Substitutions in a nanobody designed against an SseB C-terminal domain protein

The target, a bacterial enhanced serine sensitivity protein SseB C-terminal domain-containing protein: MHVGLCPPSVPTDALVPALQALFTREPAVRAAYLVEMHRGAERSDVSLMLTLAVTKGSEERLVQLTSLELNSLSPPPAMAVSMTCVSPDAPPPEYCHHGIQFYGT

The starting binder, a nanobody (VHH) of 117 residues: QVQLVESGGGLVQSGDSLRLSCTASGRSVSGMLLGWYRQAPGKRRELVADISSNGATNYADSVKGRFTISRDNTKDTVYLQMNSLKPEDTAVYYCNAFDLDDIEDYWGKGTQVTVSS

Folding the sequences together gives this model.
């Protein structure tokens, strides 16, 4: 099993500013990360994992808002974007260190 | 270890619906990202849809509005409801479970979906 982790290899110049603008209006979002994932050695499944550190109880709402923002991008993101939420009160998951933090501290 | 078994594939006509199921065994997948991928002959495997443990869904543009992913954590099962099927949806559909804690990727053997015109 092979999972490669790296910073985004595709342009994020539409994606990142749009999400930063959204999250500035959403205090529940404390941080956001992007990691590019490469799965399968023989069949390269490449995707972005968007990880949101959000306050407890805000997960479903922020997922919906963020999904709407992603779906409104033109052109669409060059790579599939999967999303998950984590607690802002714990260190970011280990996989986040291999990408970029584009929101929060 | 997680083992994934798909079911529900088959031969259908254009415009038909199918429901795929994938059941996990070995250990619980309730905290994992679950998804469906597909591979048509001569093409790369592509994401169809995934769903996080928080309920976040993501769909390929080609299936938005037609396919719906859902999960039942009490059964360690992920579903793909495929409506308004087209010949272009013909592929082997693979179930995937991705453990973000361990960075572990689990794949099913796949189920064939064939849509005739």
């Amino acid at each position: 099993m092979h999972v490669g982790l790296c910073p985004p290899s595709v342009p994020t110049d539409a994606l990142v500013p749009a999400l930063q603008a959204l999250f500035t209006r959403e205090p529940a979002v404390r941080a956001a990360y992007l990691v590019e994932m490469h799965r399968g050695a023989e069949r390269s499944d490449v995707s972005l994992m968007l990880t949101l550190a959000v306050t407890k109880g805000s997960e479903e709402r922020l997922v919906q808002l963020t999904s709407l923002e992603l779906n409104s991008l033109s052109p669409p993101p060059a790579m599939a974007v999967s999303m998950t939420c984590v607690s802002p009160d714990a260190p970011p998951p280990e996989y986040c260190h291999h990408g970029i933090q584009f929101y929060g501290t | 270890q997680v083992q994934l078994v798909e079911s529900g594939g088959g031969l259908v006509q254009s415009g038909d619906s199918l429901r795929l199921s994938c059941t996990a065994s070995g250990r619980s997948v309730s905290g994992m990202l679950l998804g469906w991928y597909r591979q048509a002959p001569g093409k790369r495997r592509e994401l169809v849809a995934d769903i996080s443990s928080n309920g976040a869904t993501n769909y390929a543009d080609s299936v938005k509005g037609r396919f719906t992913i859902s999960r039942d954590n009490t059964k360690d099962t992920v579903y793909l409801q495929m409506n308004s099927l087209k010949p272009e949806d013909t592929a082997v559909y693979y179930c995937n479970a991705f453990d973000l804690d361990d960075i572990e990727d689990y794949w099913g053997k796949g189920t064939q979906v064939t849509v005739s015109s």

The site lay mainly on the target's strands, around Met1 to Val3, Met37, Arg39, Asp45, Met49 and Val81 to Cys85, with helices contributing Val63, Asn71 and Tyr95. The binder's CDR2 met the Val81 to Cys85 strand, its CDR3 covered a largely nonpolar patch near the target's N-terminus, and its framework reached target Arg39, Asp45 and Asn71. Numbering is sequential along each chain, with no antibody scheme applied.

All structures here were modeled, so every effect on binding is a prediction rather than a measurement. Each candidate was built from the current lead and compared with it. Substitutions always refer to the binder.

1. Predicted effect on affinity of Phe98→Leu: beneficial. In CDR3, phenylalanine had lain against target Val3, Met37 and Arg39. Leucine kept Met37 and Arg39, while binder Asp105 picked up the contact with Val3 and binder Glu104 gained a hydrogen bond to the backbone of target Met1. The smaller hydrophobic side chain may have let the rest of the loop settle closer. This candidate became the current lead.

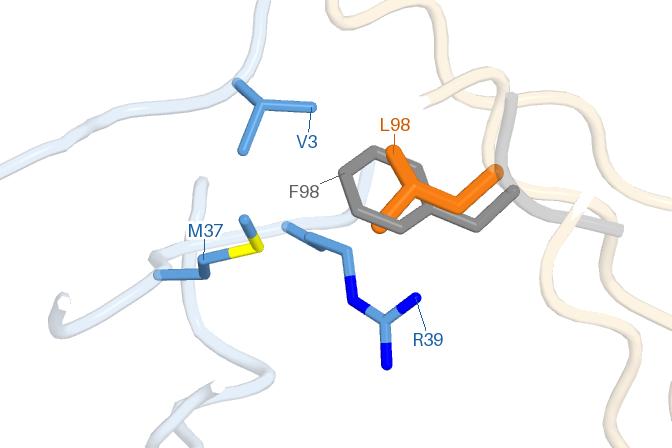
Phe98→Leu beside target Val3, Met37 and Arg39, with the old side chain in gray, the new one in orange and target residues in blue. The close-ups each come from a single predicted structure, whose polar contacts are dashed; the description keeps to bonds found in a majority of the models.

2. As a result of Asp50→Ala, much predicted affinity was lost. This CDR2 aspartate had hydrogen-bonded to target Ser82, which a methyl group could only graze. The bonds from binder Asn54 to target Thr84 and from binder Glu104 to the target Met1 backbone also disappeared, although binder Asp105 gained contact with Met1. The aspartate probably helped hold CDR2 in register with the strand. The lead was kept.

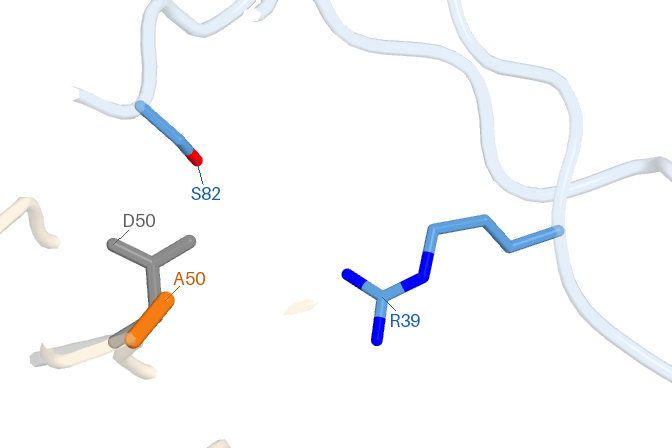
Asp50→Ala with target Arg39 and Ser82.

3. When Asp102→Glu was introduced, the modeled complex was about as tight as before. Neither acid made lasting contact with the target from this CDR3 position, so an extra methylene with the same charge had little to alter. The substitution was not retained.

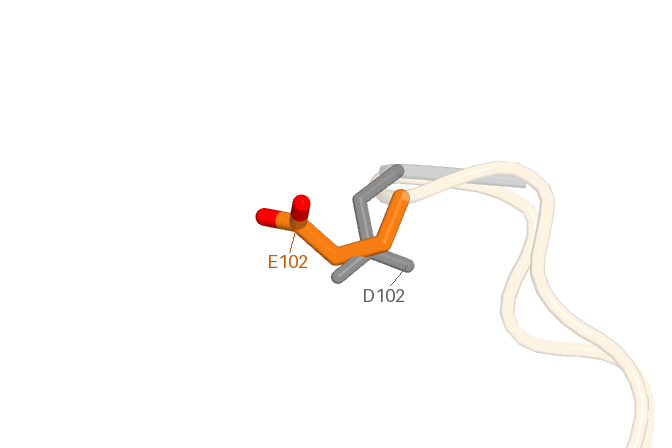
Asp102→Glu, with no target residue near enough to be drawn.

4. When Ala56→Val was introduced into the current lead, predicted binding declined. The CDR2 alanine had fitted against target Val63 and Met83, whereas valine reached only Val63. Nearby, binder Ser52 lost contact with target Thr84, and binder Asn54 lost its hydrogen bond to Thr84 and its packing against Cys85. The branched side chain seemed to wedge the loop away from the strand, and alanine stayed.

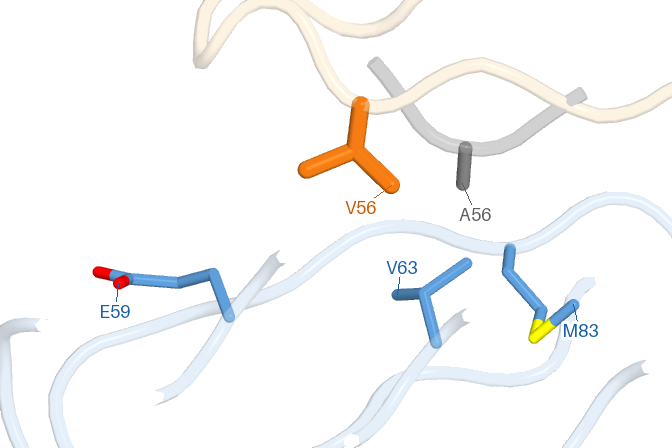
Ala56→Val with target Glu59, Val63 and Met83.

5. Expected effect on affinity of Asp50→Phe + Ile103→Val + Asp105→Gly: strongly detrimental. The candidate could not be placed reliably on the target, so its contacts were unknown. In the lead, Asp50 had bonded to target Ser82, and Ile103 had touched target Val3, Leu5 and Tyr95. Asp105 had rested against target Val3 and Arg39 and bonded to the backbones of Met1 and Gly40. Losing Asp50 was a plausible cause, given candidate 2, but the three effects could not be separated. None was carried forward.

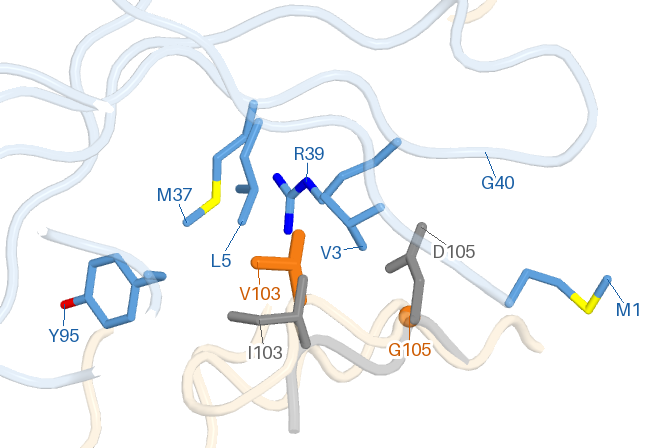
Ile103→Val and Asp105→Gly laid onto the earlier design's pose, with target Met1, Val3, Leu5, Met37, Arg39, Gly40 and Tyr95.

6. As a result of Ile103→Met, predicted affinity was gained. Methionine preserved this CDR3 position's contacts with target Val3, Leu5 and Tyr95 and extended to Met37. Its backbone also formed hydrogen bonds with target His2 and the backbone of Val3, and binder Asp102 and Glu104 both bonded to His2. A flexible, unbranched side chain may have filled the nonpolar patch while letting the main chain pair with the target's first strand. This became the current lead.

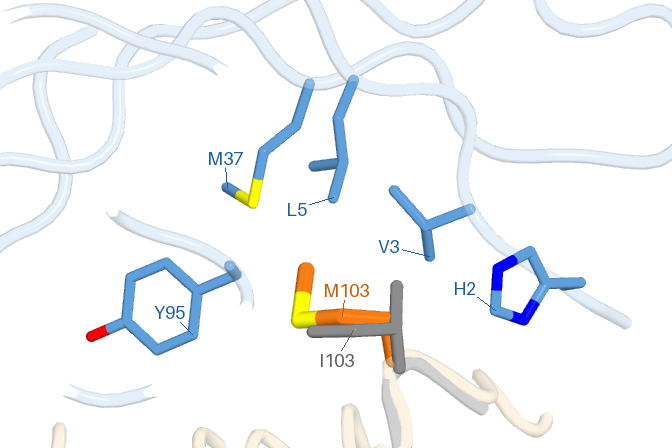
Ile103→Met with target His2, Val3, Leu5, Met37 and Tyr95.

7. When Leu33→Tyr was introduced, the modeled complex was weaker. The CDR1 leucine had only brushed target Arg39, Met49 and Ser82. Tyrosine pressed against Met49, Ser82, Met83 and Thr84 and bonded to the Met83 backbone, but binder Leu100 lost its contact with Met49. The ring may have crowded a neighbor that was already well placed, a reminder that added contact need not help. Leucine was kept.

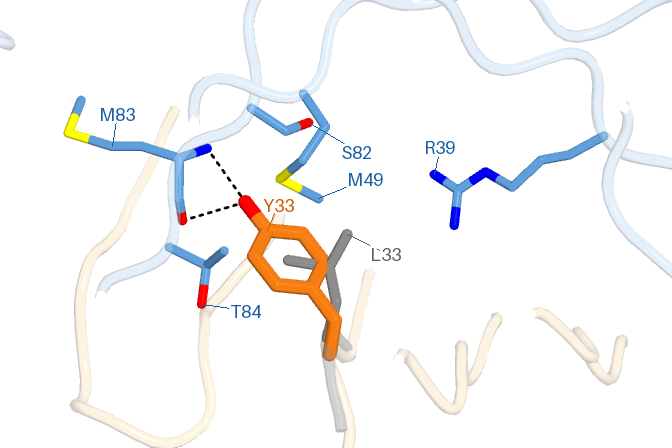
Leu33→Tyr with target Arg39, Met49, Ser82, Met83 and Thr84.

8. When Ala56→Tyr was introduced into the current lead, predicted binding fell. The ring kept target Val63 and reached Glu59, Glu60 and Cys85, but gave up Met83. As with valine, binder Ser52 and Asn54 lost their hold on target Thr84. In the framework, packing against target Asp45 passed from binder Tyr37 to Arg45. Bulk at position 56 again appeared to displace CDR2, and the lead stood.

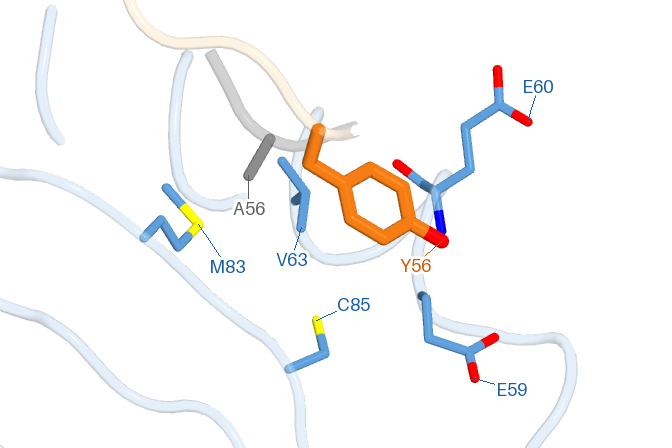
Ala56→Tyr with target Glu59, Glu60, Val63, Met83 and Cys85.

9. Predicted effect on affinity of Leu33→Phe + Ser52→Lys + Thr57→Gly: strongly detrimental. Phenylalanine lay against target Met49, Ser82 and Met83, lysine still touched Thr84 as serine had, and glycine gave up threonine's faint contact with Ser67. Binder Asn54 lost its hydrogen bonds to target Thr84 and the Cys85 backbone, and binder Tyr37 left target Asp45. Larger side chains or a looser backbone could have disturbed CDR2, but no single substitution could be blamed. The set was dropped.

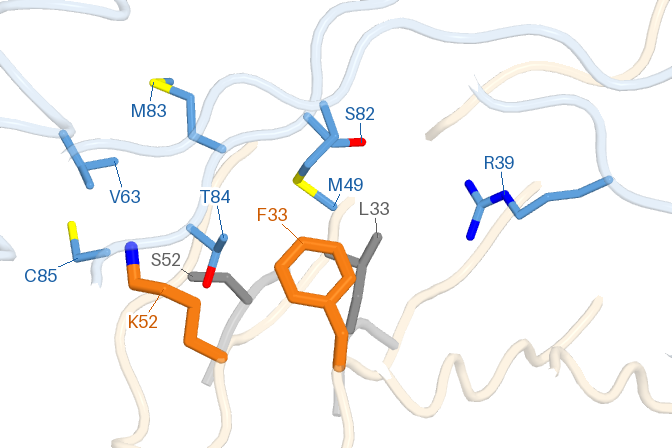
Leu33→Phe and Ser52→Lys with target Arg39, Met49, Val63, Ser82, Met83, Thr84 and Cys85.

10. As a result of Asp102→Glu, now in the Met103 background, predicted affinity was essentially neither gained nor lost. The aspartate's backbone had bonded to target His2, which glutamate merely skimmed. Binder Asn58 also lost packing against target Val81, and binder Met103 against target Met37. These contacts apparently mattered little, and the lead was unchanged.

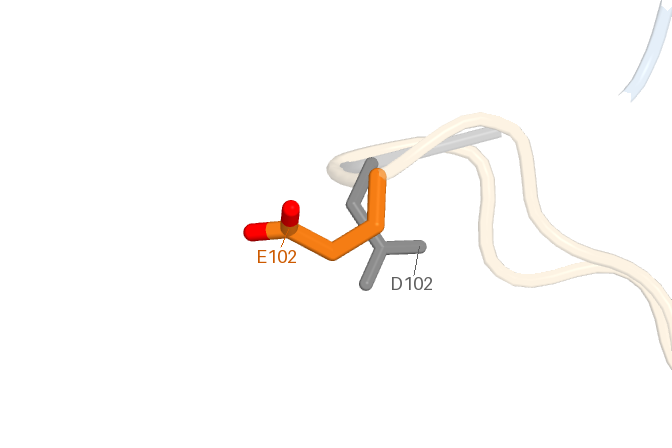
Asp102→Glu, with no target residue in drawing range.

11. When Val29→Ile + Asn58→Tyr + Asp102→Glu were introduced, the modeled complex was tighter. Position 29 in CDR1 had no stable target contact with either residue. Glu102 again only skimmed target His2, and binder Met103 again lost target Met37. In CDR2, Asn58 had touched target Val81 and bonded to its backbone, and tyrosine traded that bond for packing across Ala80 and Val81. An aromatic ring suits such a nonpolar surface, and Glu102 alone had been neutral, so Tyr58 was the likeliest contributor, though it was not isolated. All three substitutions entered the current lead.

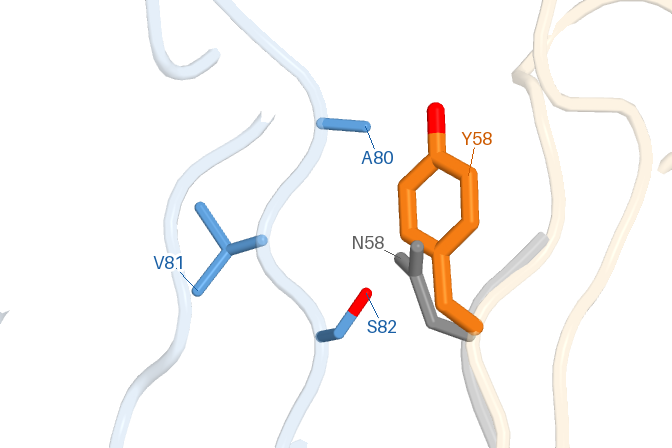
Asn58→Tyr with target Ala80, Val81 and Ser82.

12. When Tyr58→Asn + Leu100→Val + Asp105→Thr were introduced into the current lead, predicted binding declined sharply. No dependable binding arrangement emerged. In the lead, Tyr58 had covered target Ala80 and Val81, Leu100 had bridged target Met49, Thr84 and Tyr95, and Asp105 had engaged target Met1, Val3 and Arg39. Earlier leads had tolerated Asn58, which cast suspicion on the two β-branched replacements in CDR3 without distinguishing them. None was retained.

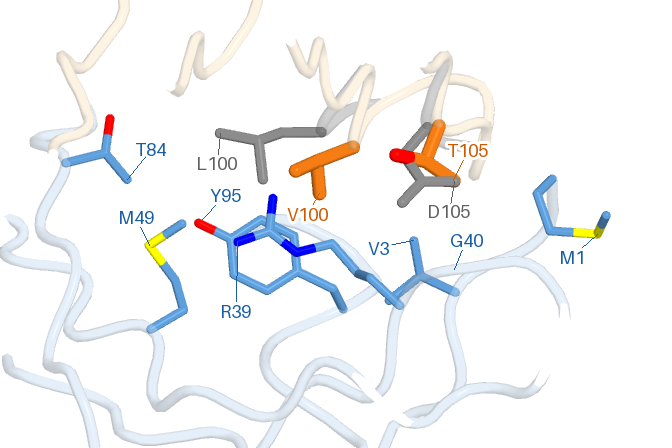
Leu100→Val and Asp105→Thr laid onto the earlier design's pose, with target Met1, Val3, Arg39, Gly40, Met49, Thr84 and Tyr95.

13. Expected effect on affinity of Ser52→Met + Leu100→Asn + Asp105→Asn: strongly detrimental. Met52 touched target Cys85 as well as Thr84, and Asn105 kept the aspartate's contacts while adding bonds to the backbones of target Met1 and Arg39. Polar Asn100, however, scarcely met target Met49, Thr84 and Tyr95, where leucine had nestled. The binder shifted, bringing its Ala56 against target Glu60 and its Tyr58 against target Ser67 and Met83. Binder Asn54 lost its bonds to target Thr84 and Cys85, and binder Tyr37 left target Asp45. Lost hydrophobic packing, crowding at position 52 and the removed charge were all possible causes. The lead was kept.

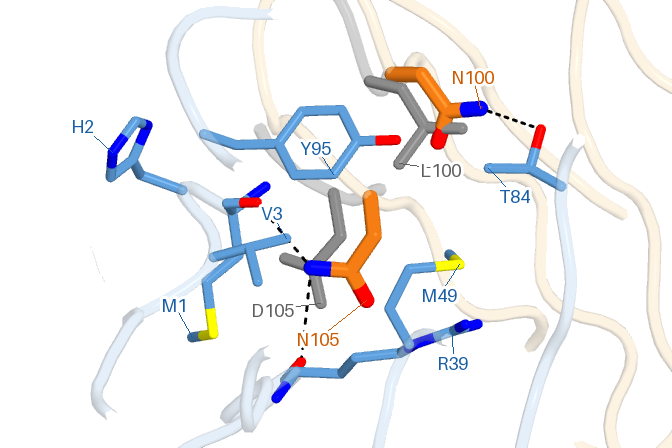
Asp105→Asn and Leu100→Asn with target Met1, His2, Val3, Arg39, Met49, Thr84 and Tyr95.

14. As a result of Asp50→Pro, predicted affinity dropped steeply. Proline could not replace the hydrogen bond to target Ser82 and made no persistent target contact. The bonds from binder Asn54 to target Thr84 and from binder Lys64 to target Asn71 went too. Proline may have strained the backbone, but the similar result with alanine pointed to the missing carboxylate. Aspartate stayed.

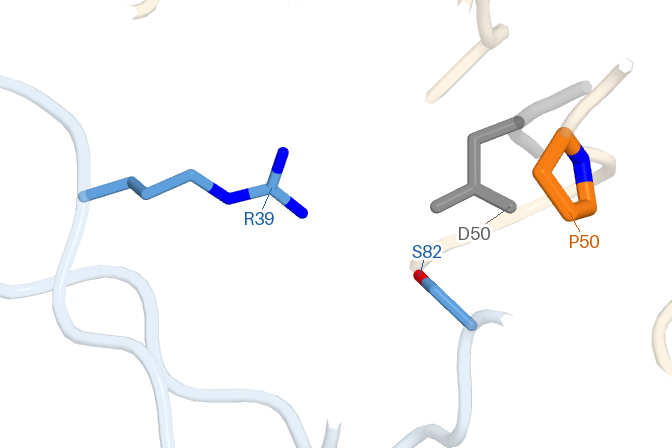
Asp50→Pro with target Arg39 and Ser82.

15. When Ala56→Gly was introduced, the modeled complex was little different in strength. Without the methyl group, contact with target Val63 and Met83 became marginal, but the neighboring interactions survived. Set beside valine and tyrosine, this suggested that smallness mattered more here than packing. Alanine was retained.

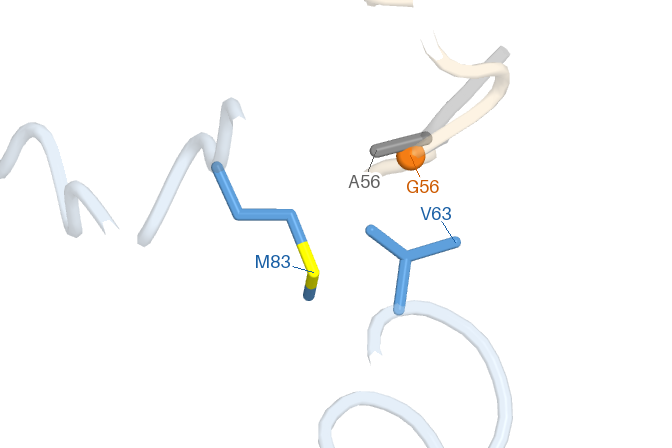
Ala56→Gly with target Val63 and Met83.

16. When Glu102→Val was introduced into the current lead, predicted binding held roughly steady. Both residues only grazed target His2. Binder Met103 regained target Met37, while binder Glu104 lost its bond to the target Met1 backbone. Position 102 seemed too peripheral for its charge to matter, and the lead was unchanged.

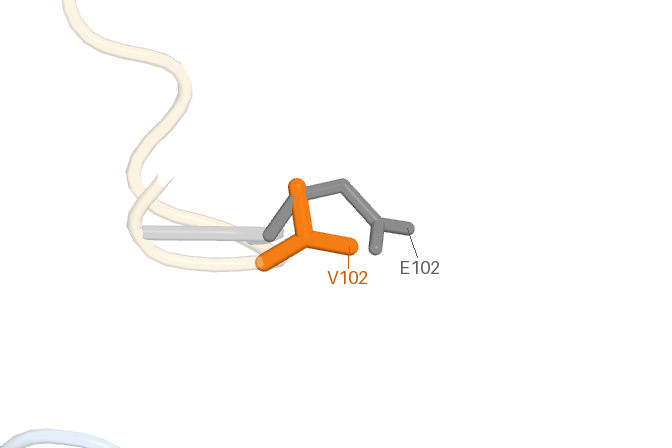
Glu102→Val, with no target residue close enough to appear.

The best design overall was candidate 11, carrying Val29→Ile + Asn58→Tyr + Phe98→Leu + Asp102→Glu + Ile103→Met. It was predicted to bind far better than the starting nanobody, and its interface was modeled with confidence.

Its sequence: QVQLVESGGGLVQSGDSLRLSCTASGRSISGMLLGWYRQAPGKRRELVADISSNGATYYADSVKGRFTISRDNTKDTVYLQMNSLKPEDTAVYYCNALDLDEMEDYWGKGTQVTVSS

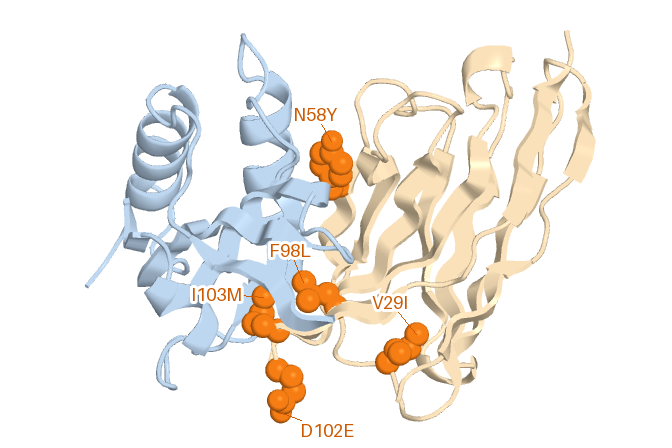
The whole final complex, with the target in pale blue, the binder in pale orange and the side chains that differ from the start as orange spheres.

In CDR2, the predictions favored a close, polar fit to the target's Val81 to Cys85 strand. Binder Asp50 bonded to Ser82, and binder Asn54 to Thr84 and the Cys85 backbone; every candidate seen to lose the Asn54 bond to Thr84 fared worse. Position 56 needed a small residue, alanine or glycine. Tyr58 over target Ala80 and Val81, and the small Ser52, were supported only by combined substitutions.

In CDR3, the predictions favored aliphatic or flexible hydrophobic side chains: Leu98 against target Met37 and Arg39, and Met103 against target Val3, Leu5 and Tyr95, with the loop's backbone paired to the target's first strand. Leu100 and Asp105 appeared worth keeping, although neither was changed alone, while position 102 tolerated aspartate, glutamate or valine. Binder Tyr37, Arg45, Lys64 and Asn96 supplied polar contacts to target Arg39, Asp45 and Asn71 and were never varied. The changes to avoid, by these predictions, were removing Asp50, enlarging position 56 and placing an aromatic ring at position 33.